Student: The target is a YdhG-like domain-containing protein from Actinomycetota, possibly just one domain of it, and the binder is a nanobody.

Target sequence: MVESTSTRISTDTRGQAALTAGMPSEVEATFNDWDEPMRGELLLLRDLILATAAETDGVGAITETLKWGEPAYLTSETRSGSTIRLAPTNAKSTHDYAMFFICSTNLVSDFRAQFGDTFTYEGDRAVLFTVGDTLPINELRECVRMALTYHQRSAGGR

Starting nanobody: QVQLQESGGGLVQPGGSLRLSCAASGRTSNTVLASWFRQAPGKEREFVAVAFVGTGRTFYADSVQGRFTVSRDDAKNTVYLQMNSLKPEDTAVYYCAIYARISGTESKTYWGQGTQVTVSA

Predicted structure:
């Protein structure tokens, strides 16, 4: 059990919204404007992106910033991949939040071909999620890896 | 500049346990996550486990889920990997890594030198 780590988290004393270590202030403010449980779900996706970047050779440093007011993750150092964005869906959607991909890539079509009904998709631009659903973490990690290495012809290892 | 030193590796029988430690020194502020990787002879390095500073979340590779536990002691700037129910397939050099913010928007991974774990009957 991570007791008394003293690191900042989003709940009351240790997990509250101020995640100053490792998150740019404008990105942190955006996550903090989202209500729970949505905020916690999107932070999980953020954590998954950063973990995948750290574990994948050739990705290098990730730039975490805002694009159109949404947290965005770029492989600025290496240019190995395509940008990932995180946000809630709009109010009329039947789903709650999404991981967005550049629609001119073939990423989402590749996800659909590889993972089928494991995920719900929106066109060629997004993988959709519902608050409270169990995330297929290993498959999702692979989607993120594919995005972060999109501009490489062969990944060699996984 | 961050330097990492793993320790706690060694020879152990199948079914046994080991606890690896990774001590961080230098400028360790703004750590985002700490992780463990391993590399067996002739294989590519593979992810083992990760612990996040901010959210406190942990993730594990399928091959170690339920047997390995990652934890952190922030006061000592040390990351641990408790390895239980060890199998010969766990034999590898184990590396720790810290992913830390180096500028306003960028983060970078720092690696240790590795510690050998050998599981053999």
């Amino acid at each position: 059990m991570v007791e008394s780590t003293s690191t900042r988290i989003s709940t009351d004393t240790r997990g509250q919204a101020a995640l100053t270590a490792g998150m740019p202030s404008e990105v942190e403010a955006t996550f903090n404007d989202w209500d729970e449980p949505m905020r916690g779900e999107l932070l999980l996706l953020r954590d998954l992106i950063l973990a995948t970047a750290a574990e994948t050779d050739g990705v290098g440093a990730i730039t975490e910033t805002l694009k159109w007011g949404e947290p965005a993750y770029l492989t600025s150092e290496t240019r190995s991949g395509s940008t990932i964005r995180l946000a809630p869906t709009n109010a009329k959607s039947t789903h709650d939040y999404a991981m967005f991909f550049i629609c001119s890539t073939n990423l989402v079509s590749d996800f659909r071909a590889q993972f089928g009904d494991t995920f719900t998709y929106e066109g060629d631009r997004a993988v959709l999620f519902t608050v409270g659903d169990t995330l297929p973490i290993n498959e999702l990690r692979e989607c993120v890896r594919m995005a972060l290495t999109y501009h490489q012809r062969s990944a060699g290892g996984r | 500049q961050v330097q990492l030193q793993e320790s706690g590796g060694g020879l152990v029988q199948p079914g046994g346990s080991l606890r690896l430690s990774c001590a961080a020194s230098g400028r360790t502020s703004n750590t985002v996550l700490a992780s463990w990787f391993r590399q067996a002879p002739g294989k590519e390095r593979e992810f083992v486990a990760v612990a996040f500073v901010g959210t406190g979340r942990t993730f594990y590779a399928d091959s170690v889920q339920g047997r390995f536990t990652v934890s952190r002691d922030d006061a000592k700037n040390t990351v641990y990997l408790q390895m239980n129910s060890l199998k010969p397939e766990d034999t590898a050099v184990y590396y720790c890594a810290i992913y830390a913010r180096i500028s306003g928007t960028e983060s970078k991974t720092y690696w240790g030198q590795g510690t050998q774990v050998t599981v053999s009957a």

Where is the site?

Tutor: It centers on the target helix around Asp47 and Leu50, flanked by a loop around Gly22 and a loop-to-strand stretch from Ala61 to Thr65. Numbering is sequential along each chain, not an antibody scheme. All structures and binding outcomes here are computed, not measured.

Student: After Tyr99Gln, does the binder attach better?

Tutor: Yes, it is predicted to attach far better. In CDR3, Tyr99 lies against target Leu50 and Ala54 and hydrogen-bonds to the Ile62 backbone. Glutamine bonds to the target's Leu50 backbone instead, and binder Thr109 gains contact with Ala54. A slimmer polar side chain may fit better beside the helix. We keep it.

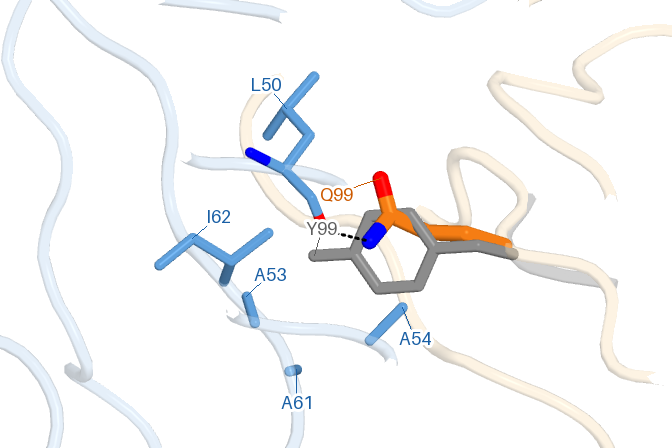
Tyr99Gln near target Leu50, Ala54 and Ile62, with the old side chain gray, the new one orange and target residues blue. Each close-up shows one of several predicted models, with close polar atoms joined by dashes; a bond that most other predictions lack is treated as absent in the text.

Student: Is the Thr55Ile/Arg101Ser variant worth pursuing?

Tutor: No, its predicted binding is far worse, with no reliable placement. Thr55 in CDR2 ordinarily hydrogen-bonds to target Asp47, which isoleucine's side chain cannot do, and serine is much shorter than the CDR3 arginine touching target Pro24. Either change could be responsible.

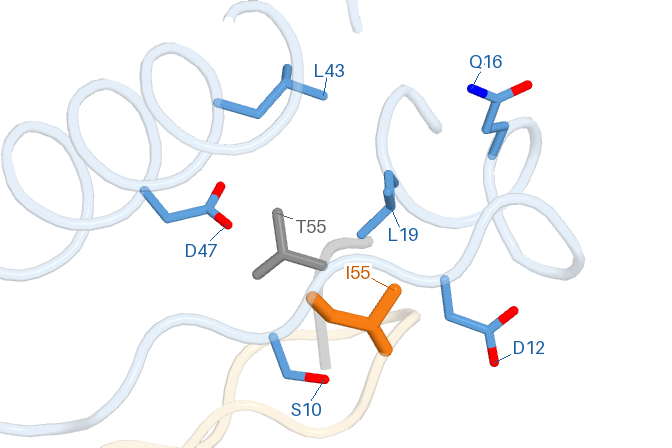
Thr55Ile near target Leu43 and Asp47.

Student: Will Arg101Met let the binder engage more strongly?

Tutor: No, far less strongly in the model, which finds no dependable pose. Methionine keeps a long side chain but lacks arginine's charge and hydrogen-bond donors. Those may matter in this design, though the contact with target Pro24 doesn't explain why.

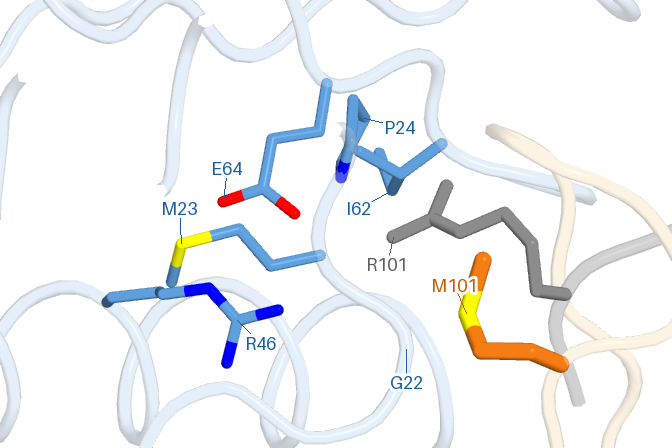
Arg101Met near target Gly22, Met23 and Pro24.

Student: Does Phe52Gly/Thr109Val improve attachment?

Tutor: No, predicted attachment is far weaker. The CDR2 phenylalanine covers target Asp47 and Ala51, whereas glycine only grazes Asp47. Val109 retains threonine's contact with target Ala54. The binder shifts, and although other residues find contacts, its Thr55 hydrogen bond and Arg57 salt bridge to Asp47 vanish. Removing the ring may undermine that cluster.

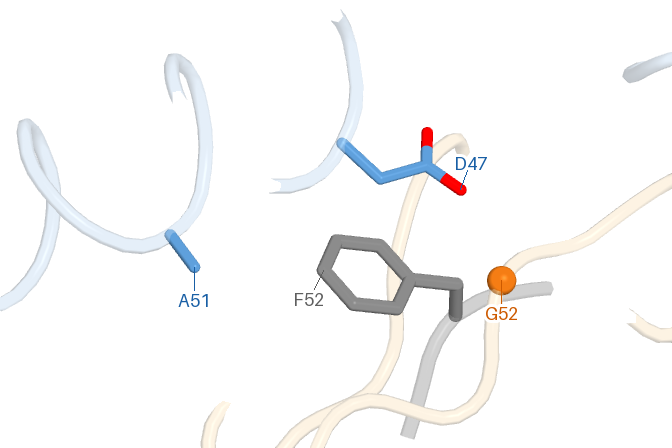
Phe52Gly near target Asp47 and Ala51.

Student: Is Arg57Lys/Arg101Asn worth following up?

Tutor: No, it is expected to bind far worse and has no settled pose. Arg57 in CDR2 pairs with target Asp47, touches Leu44 and hydrogen-bonds to the Gly40 backbone. Lysine keeps the charge but may not bridge those partners. Binder Arg101, beside target Pro24, is also replaced, so the cause is unclear.

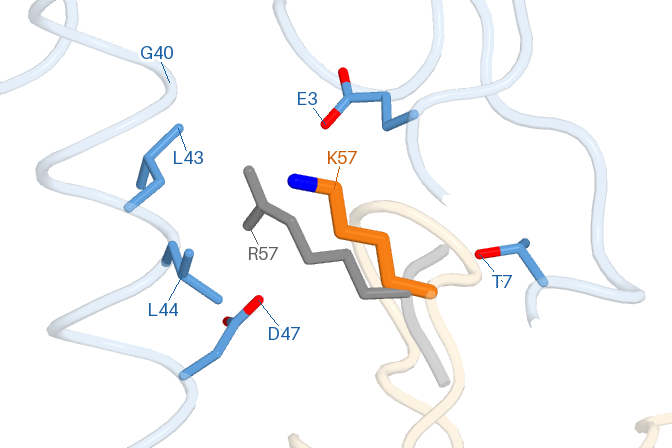
Arg57Lys near target Gly40, Leu44 and Asp47, with the variant laid onto the earlier design's pose.

Student: Will Phe52Ala/Arg101Lys strengthen engagement?

Tutor: No, modelled engagement is far weaker, without a trustworthy pose. Alanine offers little to replace the ring over target Asp47 and Ala51. Lysine preserves the positive charge of the arginine beside target Pro24, but that is insufficient in this pair.

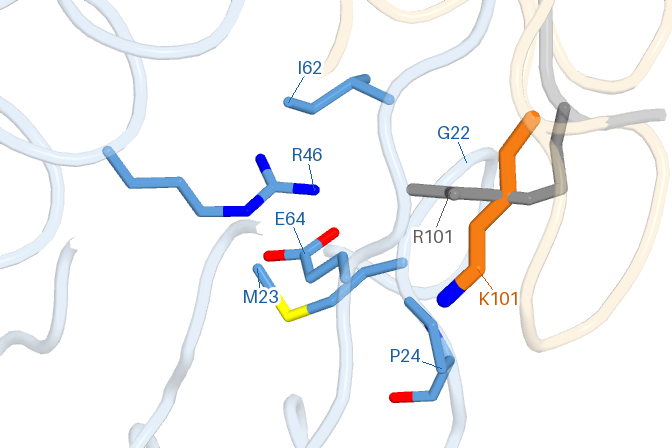
Arg101Lys near target Gly22, Met23 and Pro24, with the variant laid onto the earlier design's pose.

Student: Does the binder attach better after Glu106His/Ser107Arg?

Tutor: No, far less well by prediction, and its position is uncertain. In CDR3, Glu106 only brushes target Ile62 and Thr63, while Ser107 makes a backbone-to-backbone hydrogen bond with Ile62. A large arginine might crowd that close approach, though the lost negative charge could also matter.

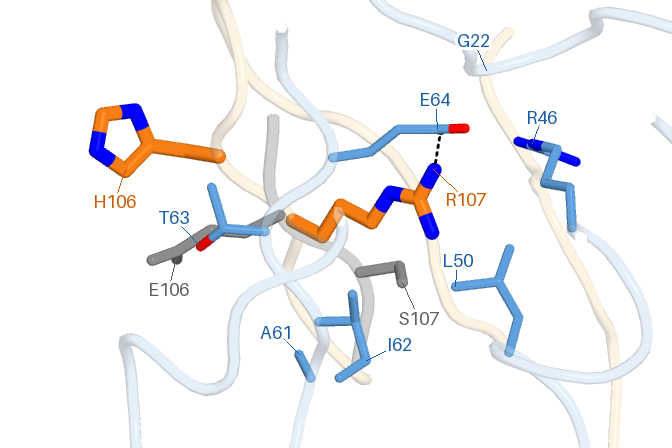
Glu106His/Ser107Arg near target Ala61, Ile62 and Thr63.

Student: Is Val32His/Arg57Tyr worth pursuing?

Tutor: No, computed binding is far worse, with no convincing placement. Histidine puts a polar ring where CDR1's Val32 meets target Gly22, and tyrosine cannot reproduce Arg57's salt bridge to target Asp47. Either could hurt.

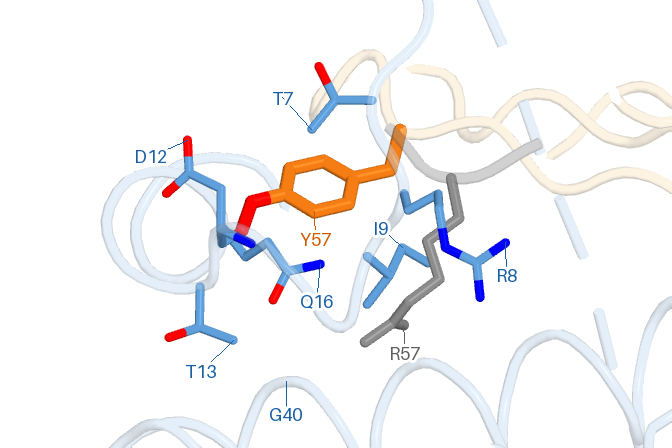
Arg57Tyr near target Ile9, Asp12 and Gly40.

Student: Will Thr31Ile/Phe52Ile make it engage more strongly?

Tutor: Yes, more strongly in the prediction. Thr31 in CDR1 has no consistent contact, while isoleucine skims target Ala21 and Gly22. Ile52 keeps phenylalanine's contact with target Asp47 but not Ala51. The binder shifts, bringing its Arg57 and Phe59 against Asp47, while its framework loses contacts with target Glu55 and Asp57. A medium hydrophobic residue at 52 may allow closer seating, but neither mutation is isolated. Both carry forward alongside Gln99.

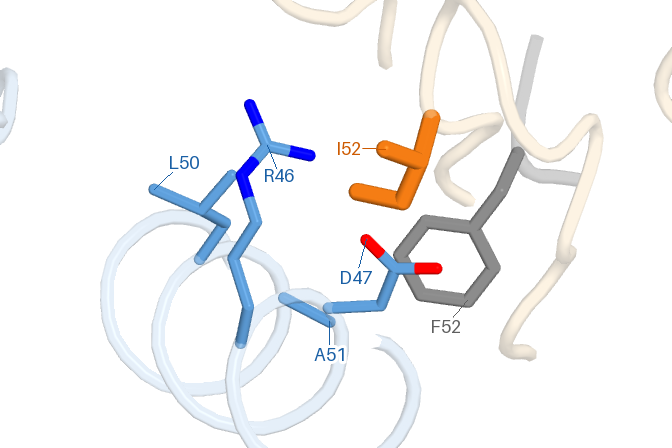
Phe52Ile near target Asp47, Leu50 and Ala51.

Student: Does Gln99Val/Ser107Ile help it attach?

Tutor: No, predicted attachment is far poorer than for the best design so far. Gln99 now rests against target Ala61, which valine scarcely reaches. Ile107 touches Ala61 but gives up serine's hydrogen bond to the target's Ile62 backbone. The pose moves, and binder Thr105 leaves target Thr65. This edge may prefer polar partners.

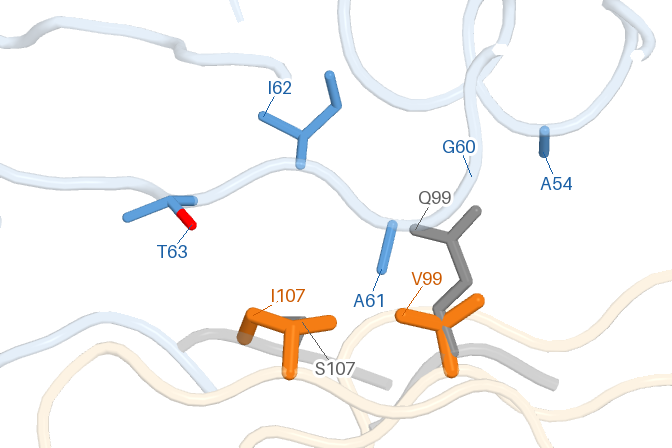
Gln99Val/Ser107Ile near target Ala61 and Ile62.

Student: Is Phe59Ile/Lys108Val worth taking further?

Tutor: No, modelled binding is far worse. Phe59 in CDR2 spans target Asp47, Leu48 and Ala51; isoleucine keeps only Ala51 and picks up Ile9. Binder position 108 stays marginal to target Ala61 and Glu77, so losing the broad ring is the likelier cause.

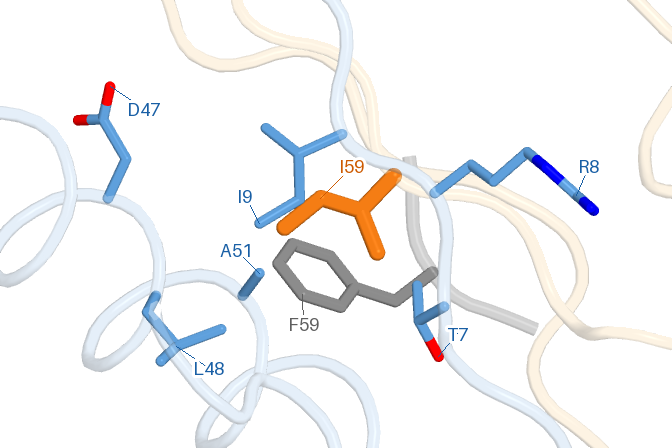
Phe59Ile near target Ile9, Asp47, Leu48 and Ala51.

Student: Will Gly54Ile/Arg101Lys give stronger engagement?

Tutor: No, it is predicted to be far weaker. Gly54 in CDR2 hardly meets target Ala18 and Leu19, whereas isoleucine leans on Ala18. In the shifted pose, Lys101 contacts target Gly22 instead of Pro24. These contacts don't readily explain the drop.

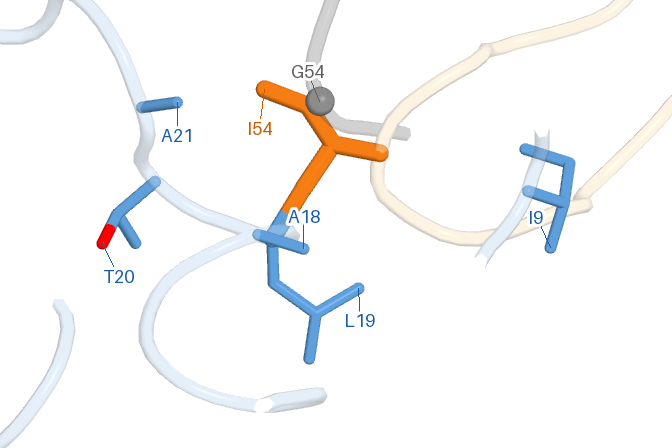
Gly54Ile near target Ala18 and Leu19.

Student: Does it attach better with Asn30Asp/Lys108Gly?

Tutor: No, about as before in the model. The pose shifts, but binder position 30 still only skims target Gly22, and 108 remains peripheral to Ala61 and Glu77. Neither side chain seems to contribute much here. We keep the best design so far.

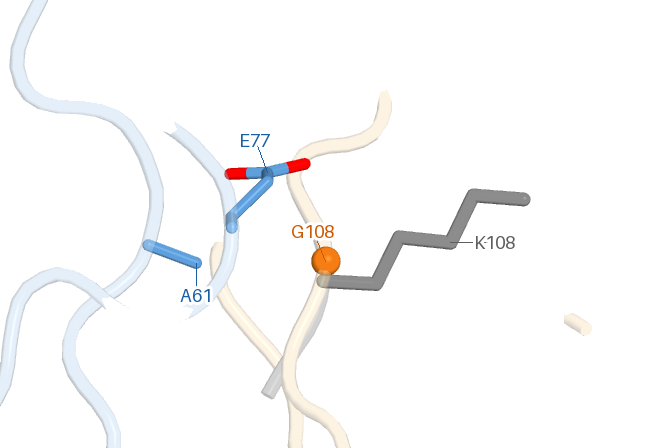
Lys108Gly near target Ala61 and Glu77.

Student: Is Gly54Leu/Arg101Met worth pursuing?

Tutor: Yes, it is predicted to bind better. Leu54 reaches target Ala21 and Met23, replacing glycine's faint contacts. Met101 extends arginine's Pro24 contact to target Gly22 and Met23. The pose shifts, and CDR1's Thr28 and Asn30 form backbone hydrogen bonds with target Thr20, although binder Val32 leaves Gly22 and Ser107 loses its bond to Ile62. Since Arg101Met alone fares badly in the earlier design, methionine probably depends on Leu54, the intervening isoleucines, or both. We keep the pair.

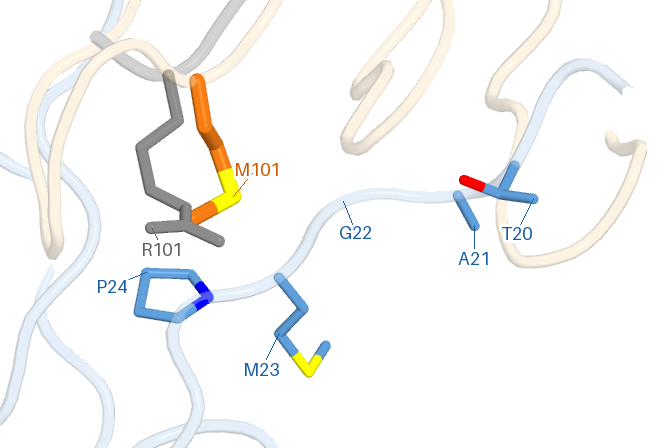
Arg101Met near target Gly22, Met23 and Pro24.

Student: Will Thr105Leu/Ser107Val let it engage more strongly?

Tutor: No, far less strongly by prediction. CDR3's Thr105 sits against target Glu64 and Thr65, but leucine meets Pro24 instead. Val107 presses on target Ala61, which serine only grazes. The binder moves, and CDR1 loses its hydrogen bonds to the target's Ala17 and Thr20 backbone. Hydrophobic changes at one edge may thus disturb another.

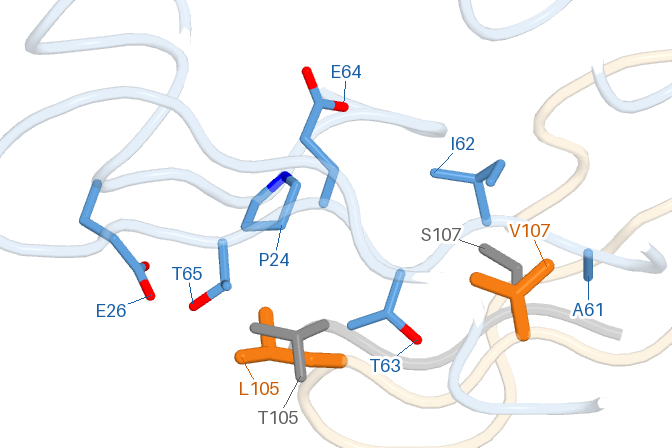
Thr105Leu/Ser107Val near target Pro24, Ala61, Glu64 and Thr65.

Student: Does Val50Pro/Ile52Pro improve attachment?

Tutor: No, it is expected to attach less well. Binder Val50 touches target Ala51, and Ile52 touches Asp47 and Leu50; neither proline holds a steady contact. Proline restricts the backbone and lacks an amide hydrogen, so it may distort CDR2. The shifted pose also loses CDR1's bonds to target Thr20.

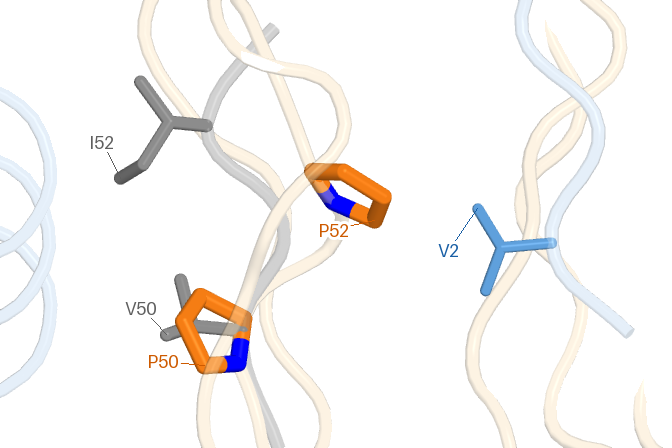
Val50Pro/Ile52Pro with target Val2 drawn, the old binder laid onto the new pose.

Student: Is Thr28Ser/Arg57Asp worth pursuing?

Tutor: No, predicted binding is far worse. Thr28 hydrogen-bonds to target Gln16, Ala17 and Thr20, while serine holds no lasting contact. Aspartate replaces the salt bridge to target Asp47 with like charges close together. The binder shifts, and its Val32 and Ile52 leave target Leu50. Repulsion is a plausible cause, though serine may contribute.

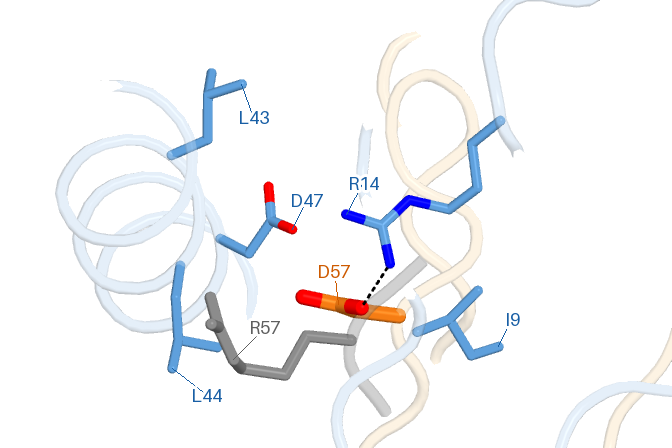
Arg57Asp near target Leu44 and Asp47.

Student: Which design is best overall?

Tutor: The one with Thr31Ile/Phe52Ile/Gly54Leu/Tyr99Gln/Arg101Met. It has a confidently modelled interface and is predicted to bind far better than the start.

Its sequence is: QVQLQESGGGLVQPGGSLRLSCAASGRTSNIVLASWFRQAPGKEREFVAVAIVLTGRTFYADSVQGRFTVSRDDAKNTVYLQMNSLKPEDTAVYYCAIQAMISGTESKTYWGQGTQVTVSA

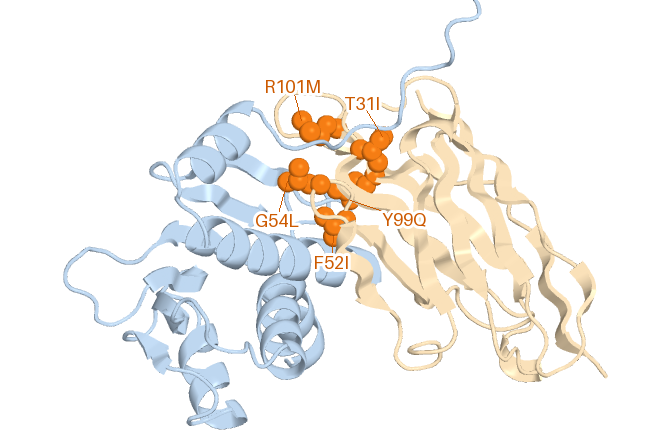
The final complex, with the target pale blue, the binder pale orange and side chains differing from the start as orange spheres.

Student: What does this target want from a binder?

Tutor: The predictions favor polar partners for target Asp47, namely binder Thr55 and positively charged Arg57, amid hydrophobic cover for the helix from Val32, Leu33, Val50, Ile52 and aromatic Phe59. Along the target's Gln16 to Pro24 loop, they favor backbone hydrogen bonds from CDR1 and framework Asp74, with hydrophobic Ile31, Leu54 and Met101 together. Toward target Ala61 to Thr65, they favor modest polar residues: binder Gln99, Thr105 and Ser107.

They disfavor negative charge facing Asp47, tiny residues or proline at binder 52, losing the ring at 59, and bulky or hydrophobic replacements at 105 and 107. Most of that evidence comes from paired mutations, and position 101 shows how much a side chain's predicted value can depend on its neighbors.